# Editing a nanobody against a Vibrio AlpA family protein

A tryptophan on a helix was the landmark of this site on the target, an AlpA family phage regulatory protein from Vibrio. The site also held hydrophobic helical residues, several glutamates and loop arginines.

Target sequence: MHTLVNKPFDRLLTVKEVSAIMGRSPKTLWRWWKVEKRFPVPIKSRNRALGWRESQIEHFLSQHSSD

Starting nanobody (VHH): QVQLQESGGGLVQAGGSLRLSCAASGSISGIYAMGWYRQAPGKEREFVAGIFGGVTEKYADSVKGRFTISRDNAKNTVYLQMNSLKPEDTAVYYCAVKKLVYRGEDSLEFRIENYWGQGTQVTVSS

Here is the predicted structure of the unmutated complex.
Amino acid sequence: MHTLVNKPFDRLLTVKEVSAIMGRSPKTLWRWWKVEKRFPVPIKSRNRALGWRESQIEHFLSQHSSD
Amino acid sequence: QVQLQESGGGLVQAGGSLRLSCAASGSISGIYAMGWYRQAPGKEREFVAGIFGGVTEKYADSVKGRFTISRDNAKNTVYLQMNSLKPEDTAVYYCAVKKLVYRGEDSLEFRIENYWGQGTQVTVSS
């Protein structure tokens, strides 16, 4: 069995990658997160946003999708 | 809307390989996930492999280690390399995409649209 060895990791998506997924600029994502507080909190290092976990983005998409 | 063009199916002997392609065209802005499902006769359609955000590959347990998904972002094309094929891999393989569509330019409100290809037959003989 290879399932345990091949478990998917919760990948860190860069700001650029999330920008491409969401179809919104990094500046818009920053405003949604930081100013409007309506986007997931990013993973940060030294107070700089690195990106978001894939699970954060998938969860956001599932919660805010209208039919 | 979104048109999907599949290719690469066919007849192959067990242990052989095939490579499927799926090119997306039309209103492709907002596509965030592309992948493959399959449906064998008398069975329900099942997930095979997908790529999220052009970077994260996901696989059904039954194909891990044998199938590899990849994406050419410039061509909006996803590929499925199928190695070590078994008769139980015999199915119609469907390309699928998920598209994010916003209600307004700065809105956080959106819907997800799902598109399916017409399918390509893969037959693995013993």
């Amino acid at each position: 069995m290879h399932t345990l060895v091949n478990k998917p990791f919760d990948r860190l998506l860069t700001v650029k990658e999330v920008s491409a997924i969401m179809g919104r600029s990094p500046k818009t994502l920053w405003r949604w997160w930081k100013v409007e507080k309506r986007f997931p909190v990013p993973i940060k290092s030294r107070n700089r946003a690195l990106g978001w976990r894939e699970s954060q983005i998938e969860h956001f998409l599932s919660q805010h999708s209208s039919d | 809307q979104v048109q999907l063009q599949e290719s690469g199916g066919g007849l192959v002997q067990a242990g052989g390989s095939l490579r499927l392609s799926c090119a997306a065209s039309g209103s492709i802005s907002g596509i965030y996930a592309m992948g493959w499902y399959r449906q064998a006769p008398g069975k329900e359609r099942e997930f095979v492999a997908g790529i999220f955000g052009g970077v994260t590959e996901k696989y059904a347990d039954s194909v891990k280690g044998r199938f590899t998904i990849s994406r050419d972002n410039a061509k909006n094309t996803v590929y499925l390399q199928m190695n070590s094929l078994k008769p139980e891999d015999t199915a119609v393989y469907y390309c699928a995409v998920k598209k994010l569509v916003y209600r307004g330019e700065d809105s956080l409100e959106f819907r997800i649209e799902n598109y399916w290809g017409q399918g390509t037959q893969v037959t693995v003989s013993s």

All structures and outcomes here came from computational prediction, and none were measured. Numbering runs sequentially along each chain and follows no antibody scheme. Edited residues always belong to the nanobody, and each step was compared with the parent sequence, meaning the best design up to that point.

## Step 1: Tyr32 to Phe, Leu108 to Tyr

Tyr32 in CDR1 rested on target Ile21 and Leu61, and Leu108 in CDR3 on target Trp32, Arg38 and Phe60. The edits were predicted to be helpful, and both entered the parent sequence.

Both new rings kept those contacts. Tyr108 also hydrogen-bonded to target His64 and the Arg38 backbone, a plausible source of the gain, although neither edit was tested alone.

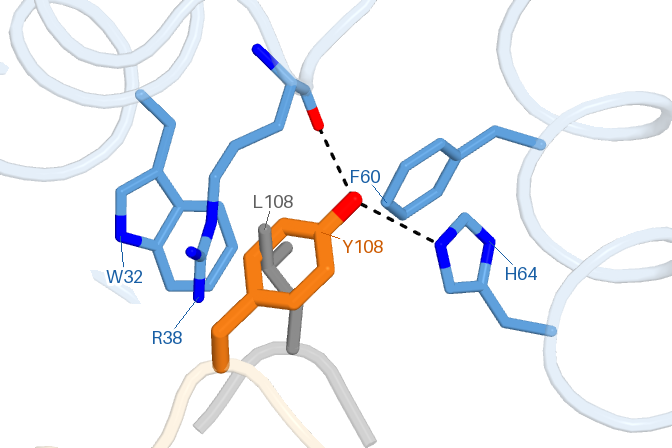
Leu108 to Tyr beside target Trp32, Arg38, Phe60 and His64, with the old side chain gray, the new one orange and target residues blue. Throughout, dashed lines are the polar contacts of just the one model drawn; a bond that most other predictions lack is treated as absent in the text.

## Step 2: Val55 to Gln, Lys58 to Tyr

In CDR2, Val55 touched target Arg11 and Glu17, while Lys58 formed salt bridges with target Glu54 and Glu58. This pair was computed to be unfavorable.

Gln55 hydrogen-bonded to Arg11 but left Glu17. Tyr58 reached target His2 and Leu4 and hydrogen-bonded to both glutamates, perhaps too little to repay the lost packing and charge pairing.

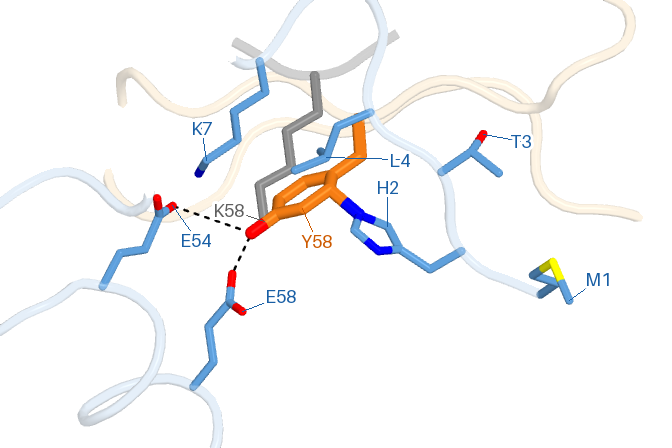
Lys58 to Tyr, with target His2, Leu4, Glu54 and Glu58.

## Step 3: Phe32 to Val, Tyr108 to Ile

Phe32 lay against target Ile21 and Leu61, and Tyr108 against target Trp32, Arg38, Phe60 and His64. Replacing both rings was expected to reduce affinity.

Val32 reached only Ile21, and Ile108 lost His64 and both hydrogen bonds. The smaller side chains probably fell short, despite a new salt bridge from binder Glu109 to Arg38.

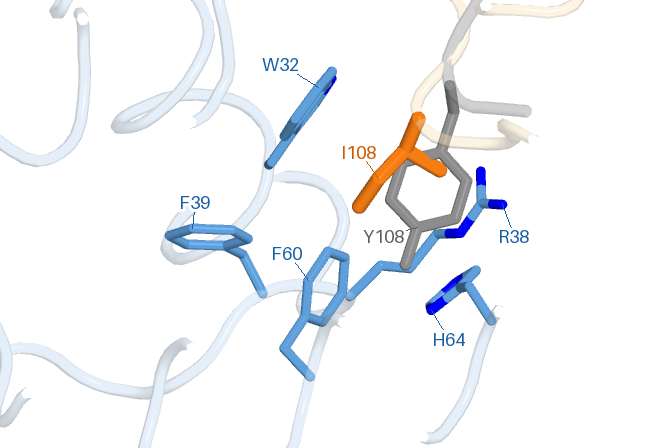
Tyr108 to Ile near target Trp32, Arg38, Phe60 and His64.

## Step 4: Ala33 to Pro, Phe110 to Tyr

Ala33 in CDR1 had no lasting target contact, whereas Phe110 in CDR3 covered target Met22, Phe60, Leu61 and His64. The combination was predicted to be very harmful.

Tyr110 kept only Leu61 and His64, and Pro33 gained nothing. The hydroxyl may have suited this greasy patch poorly, or proline may have distorted CDR1.

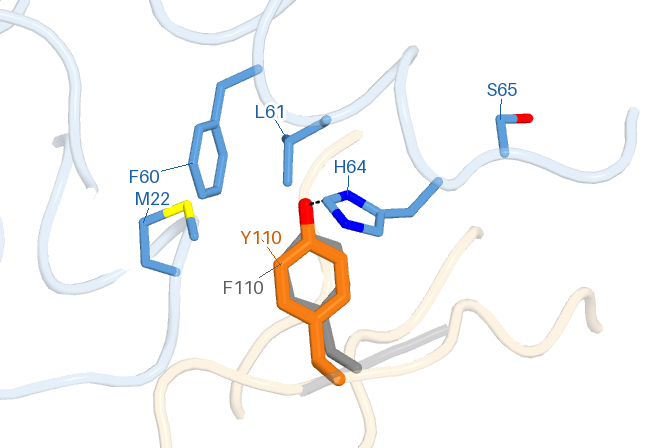
Phe110 to Tyr among target Met22, Phe60, Leu61 and His64.

## Step 5: Gly53 to Asn, Tyr102 to Asp

Gly53 in CDR2 grazed target Ile21. Tyr102 in CDR3 nestled against target Met22, Arg24 and Trp32 and hydrogen-bonded to the Met22 backbone. The edits were computed to be strongly unfavorable.

The nanobody could no longer be placed reliably. Losing the ring's packing was a likely cause, though Asn53 may have contributed.

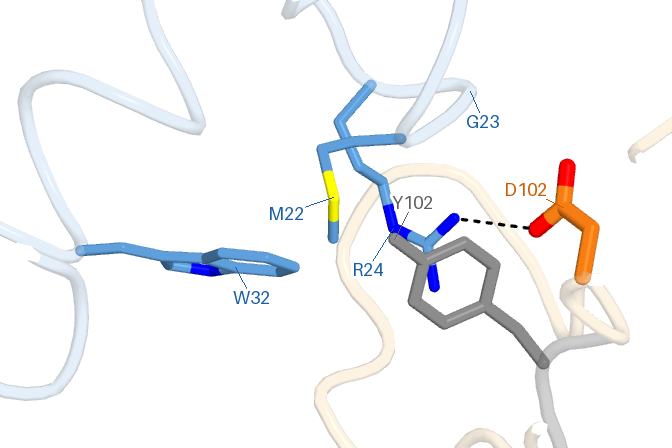
Tyr102 to Asp, with target Met22, Arg24 and Trp32.

## Step 6: Tyr102 to Arg, Ser107 to Thr

Tyr102 leaned on target Met22, Arg24 and Trp32, and the backbone of Ser107 hydrogen-bonded to that arginine. These edits were expected to hurt badly.

No dependable binding arrangement emerged. An arginine so near target Arg24 could have added repulsion to the loss of the ring.

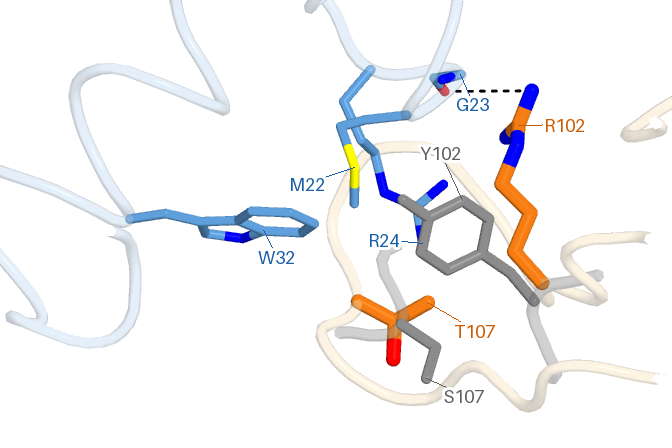
Tyr102 to Arg and Ser107 to Thr, with target Met22, Arg24 and Trp32.

## Step 7: Phe52 to Arg, Gly104 to Ile

Phe52 in CDR2 contacted target Ile21, Glu54, Glu58 and Leu61, while the Gly104 backbone in CDR3 hydrogen-bonded to target Arg24. A large drop in affinity was predicted.

The modelled complex was too uncertain to read. Arginine may have fitted the partly hydrophobic patch badly despite its glutamates, or isoleucine may have strained the loop.

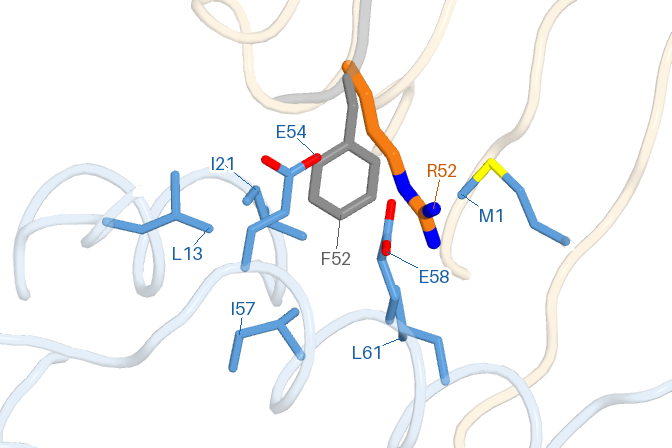
Phe52 to Arg, overlaid on the parent's pose, with target Ile21, Glu54, Glu58 and Leu61.

## Step 8: Val55 to Gly, Tyr108 to Leu

Val55 met target Arg11 and Glu17, and Tyr108 hydrogen-bonded to target Arg38 and His64. The pair was predicted to be harmful.

The nanobody shifted, Gly55 merely brushed target Glu54, and Leu108 made neither hydrogen bond. New backbone hydrogen bonds from CDR2 to target Arg11 and Glu54 apparently did not compensate.

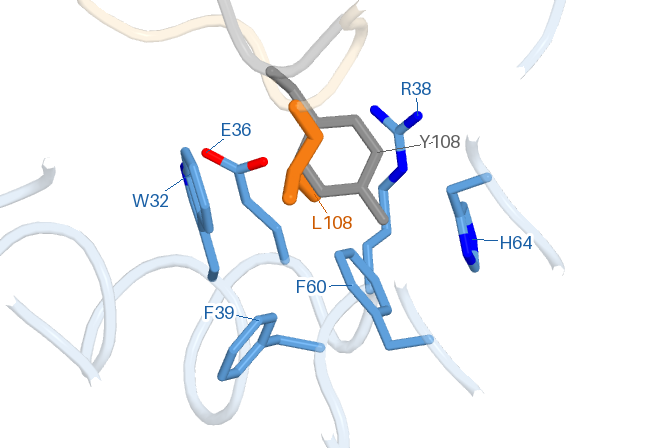
Tyr108 to Leu beside target Trp32, Arg38, Phe60 and His64.

## Step 9: Leu100 to Gly, Phe110 to Tyr

Both CDR3 residues touched target Met22, and Phe110 also met Phe60, Leu61 and His64. The result was computed to be highly unfavorable.

There was no trustworthy pose to inspect. Tyr110 had now appeared in two large setbacks, which cast suspicion on its hydroxyl, but glycine also removed a packing side chain.

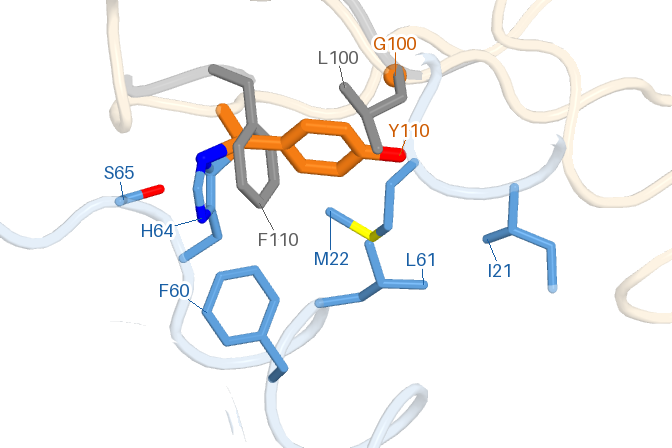
Leu100 to Gly and Phe110 to Tyr, with target Met22, Phe60, Leu61 and His64.

## Step 10: Tyr102 to Gln, Gly104 to Asp

Both residues engaged target Arg24, with Tyr102 also reaching Met22 and Trp32. The edits were expected to reduce affinity sharply.

Placement became uncertain. Aspartate could in principle pair with Arg24, but losing the ring or glycine's flexibility probably mattered more.

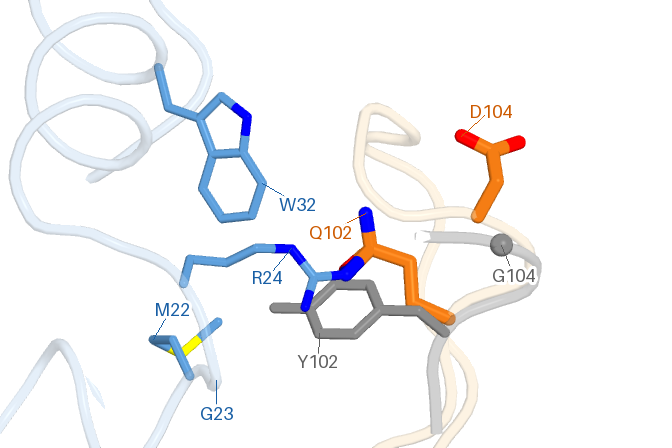
Tyr102 to Gln and Gly104 to Asp, with target Met22, Arg24 and Trp32.

## Step 11: Gly53 to Pro, Tyr108 to Arg

Gly53 skimmed target Ile21, while Tyr108 spanned target Trp32, Arg38, Phe60 and His64. This variant was predicted to be very harmful.

In a shifted pose, Pro53 grazed target Ala20. Arg108 gained a salt bridge to target Glu36 but left Phe60 and His64 and sat near positively charged Arg38. Repulsion, lost packing and a stiffened CDR2 were all plausible causes.

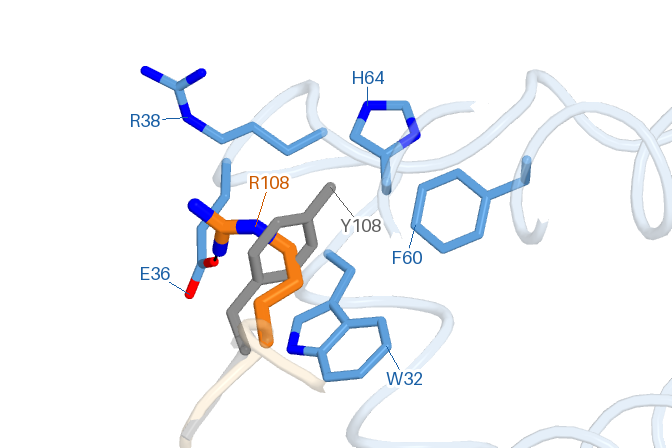
Tyr108 to Arg near target Trp32, Glu36, Arg38 and Phe60.

## Step 12: Phe52 to Ala, Thr56 to Ile

Phe52 covered target Ile21, Glu54, Glu58 and Leu61, and nearby Thr56 hydrogen-bonded to target Arg11 and Glu54. Together the edits were expected to hurt.

The nanobody moved, leaving Ala52 in faint contact with Ile21. Ile56 settled against target Leu13 and Glu54, which seemingly could not replace the ring and the hydrogen bonds.

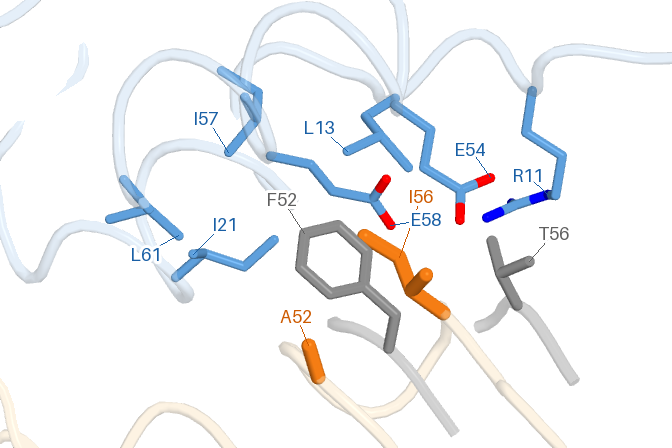
Phe52 to Ala and Thr56 to Ile, with target Arg11, Leu13, Ile21 and Glu54.

## Step 13: Asp106 to Gln, Phe110 to Ile

Asp106 in CDR3 hardly reached target Arg24, whereas Phe110 sat among target Met22, Phe60, Leu61 and His64. The pair was computed to be strongly unfavorable.

No reliable complex resulted. Given how little Asp106 touched, losing the broad phenyl ring seemed the likelier cause.

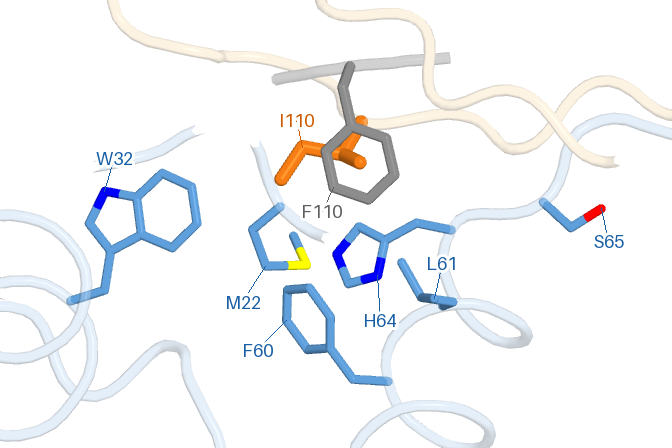
Phe110 to Ile, with target Met22, Phe60, Leu61 and His64.

## Step 14: Phe32 to His, Leu100 to Phe

Phe32 contacted target Ile21 and Leu61, and Leu100 contacted target Met22. Affinity was expected to fall steeply.

The new contacts could not be assigned with confidence. Histidine may have been too polar for its neighbors, or phenylalanine too bulky for leucine's space.

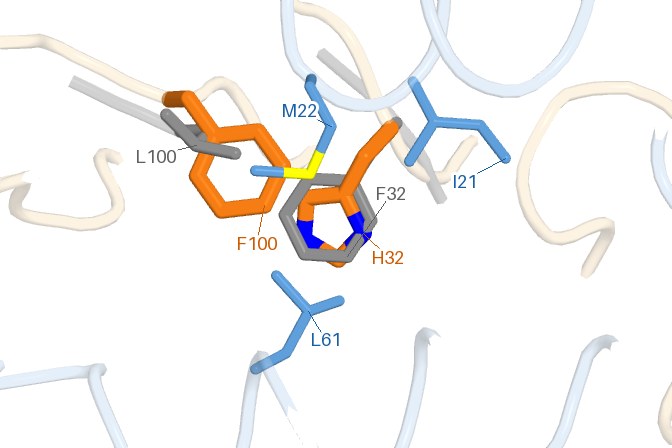
Phe32 to His and Leu100 to Phe, with target Ile21, Met22 and Leu61.

## Step 15: Tyr102 to Leu, Tyr108 to Phe

Both tyrosines touched target Trp32 and hydrogen-bonded to the target backbone, at Met22 and Arg38 respectively. Replacing them was predicted to be severely harmful.

The binding mode was left unresolved. Both replacements were hydrophobic but lacked hydroxyls, suggesting that greasiness alone was insufficient at one or both positions.

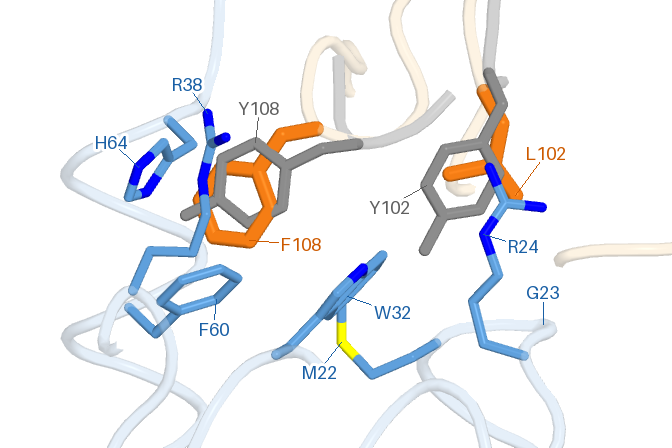
Tyr102 to Leu and Tyr108 to Phe, with target Met22, Trp32, Arg38 and His64.

## Step 16: Lys58 to His, Ser107 to Ala

Lys58 paired with target Glu54 and Glu58, and the Ser107 backbone bonded to target Arg24. The edits were expected to enhance affinity, and both joined the parent sequence.

His58 hydrogen-bonded to Glu54, Ala107 kept the backbone bond, and binder Phe52 gained target Leu13 and Ile57. That extra packing may have outweighed the lost salt bridges, though neither edit could be credited alone.

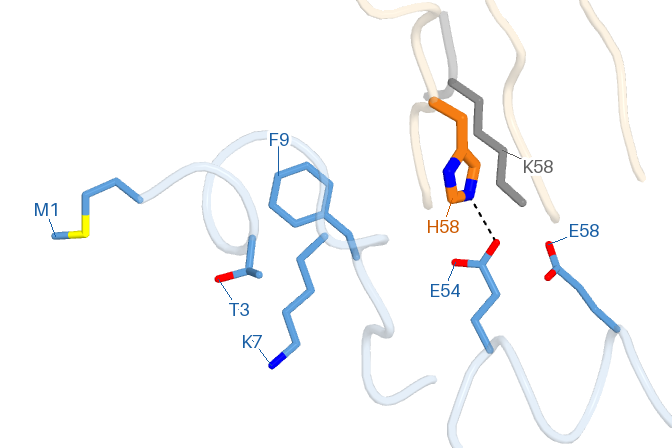
Lys58 to His near target Lys7, Phe9, Glu54 and Glu58.

## Step 17: Phe52 to Leu, Arg111 to Ser

Phe52 now touched target Leu13, Ile21, Glu54, Ile57, Glu58 and Leu61, while Arg111 in CDR3 just brushed target Ser66. The change was computed to be unfavorable.

Leu52 kept only Ile21 and Glu54, binder Thr56 lost its hydrogen bond to Glu54, and Ser111 stayed peripheral. Leucine probably covered too little of the patch.

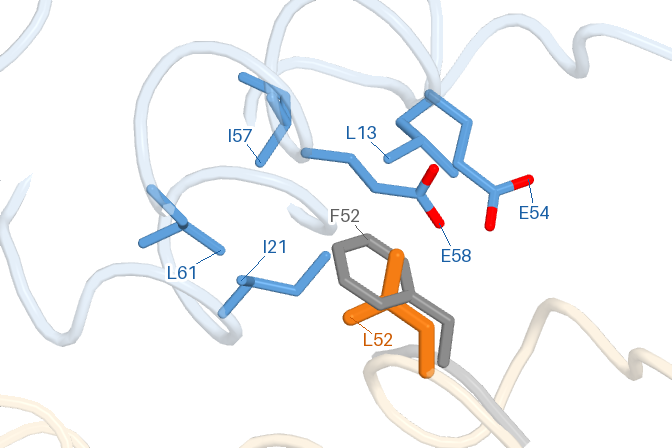
Phe52 to Leu among target Leu13, Ile21, Glu54, Ile57 and Leu61.

## The resulting design

The best design came from step 16 and carried Tyr32 to Phe, Lys58 to His, Ser107 to Ala and Leu108 to Tyr. It was computed to be far more favorable than the start, with moderate confidence in its interface.

Final sequence: QVQLQESGGGLVQAGGSLRLSCAASGSISGIFAMGWYRQAPGKEREFVAGIFGGVTEHYADSVKGRFTISRDNAKNTVYLQMNSLKPEDTAVYYCAVKKLVYRGEDAYEFRIENYWGQGTQVTVSS

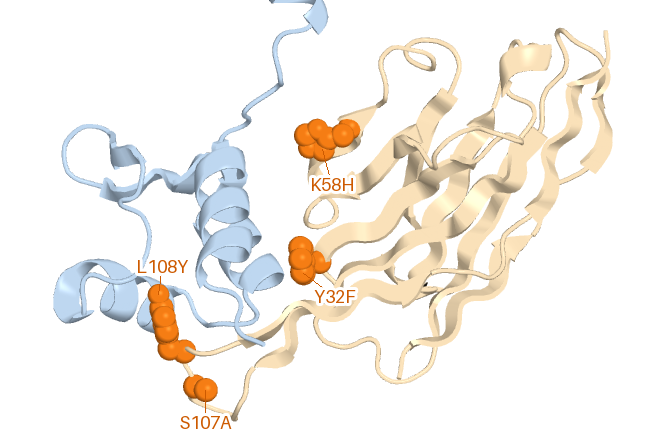
The whole final complex, with the target pale blue, the nanobody pale orange and side chains that differ from the start as orange spheres.

## What this target wants from a binder

The predictions favored aromatic rings over the target's hydrophobic helices: binder Phe32 on Ile21 and Leu61, Phe52 on the patch around Ile21 and Ile57, and Phe110 on Phe60, Leu61 and His64. Around target Trp32 they favored tyrosines at binder positions 102 and 108, which both packed and hydrogen-bonded to the target backbone.

In support, the preferred design placed binder Leu100 on target Met22, Val55 on target Glu17, and polar Thr56 and His58 at target Glu54, where a salt bridge appeared dispensable. The backbone of binder Gly104, Glu105 and Ala107 held target Arg24.

The predictions argued against shrinking the rings, charging positions 52, 102 or 108, putting tyrosine at 110, replacing Gly53 or Gly104, and introducing proline at 33. Because every step combined two edits, each single-position preference remains an inference.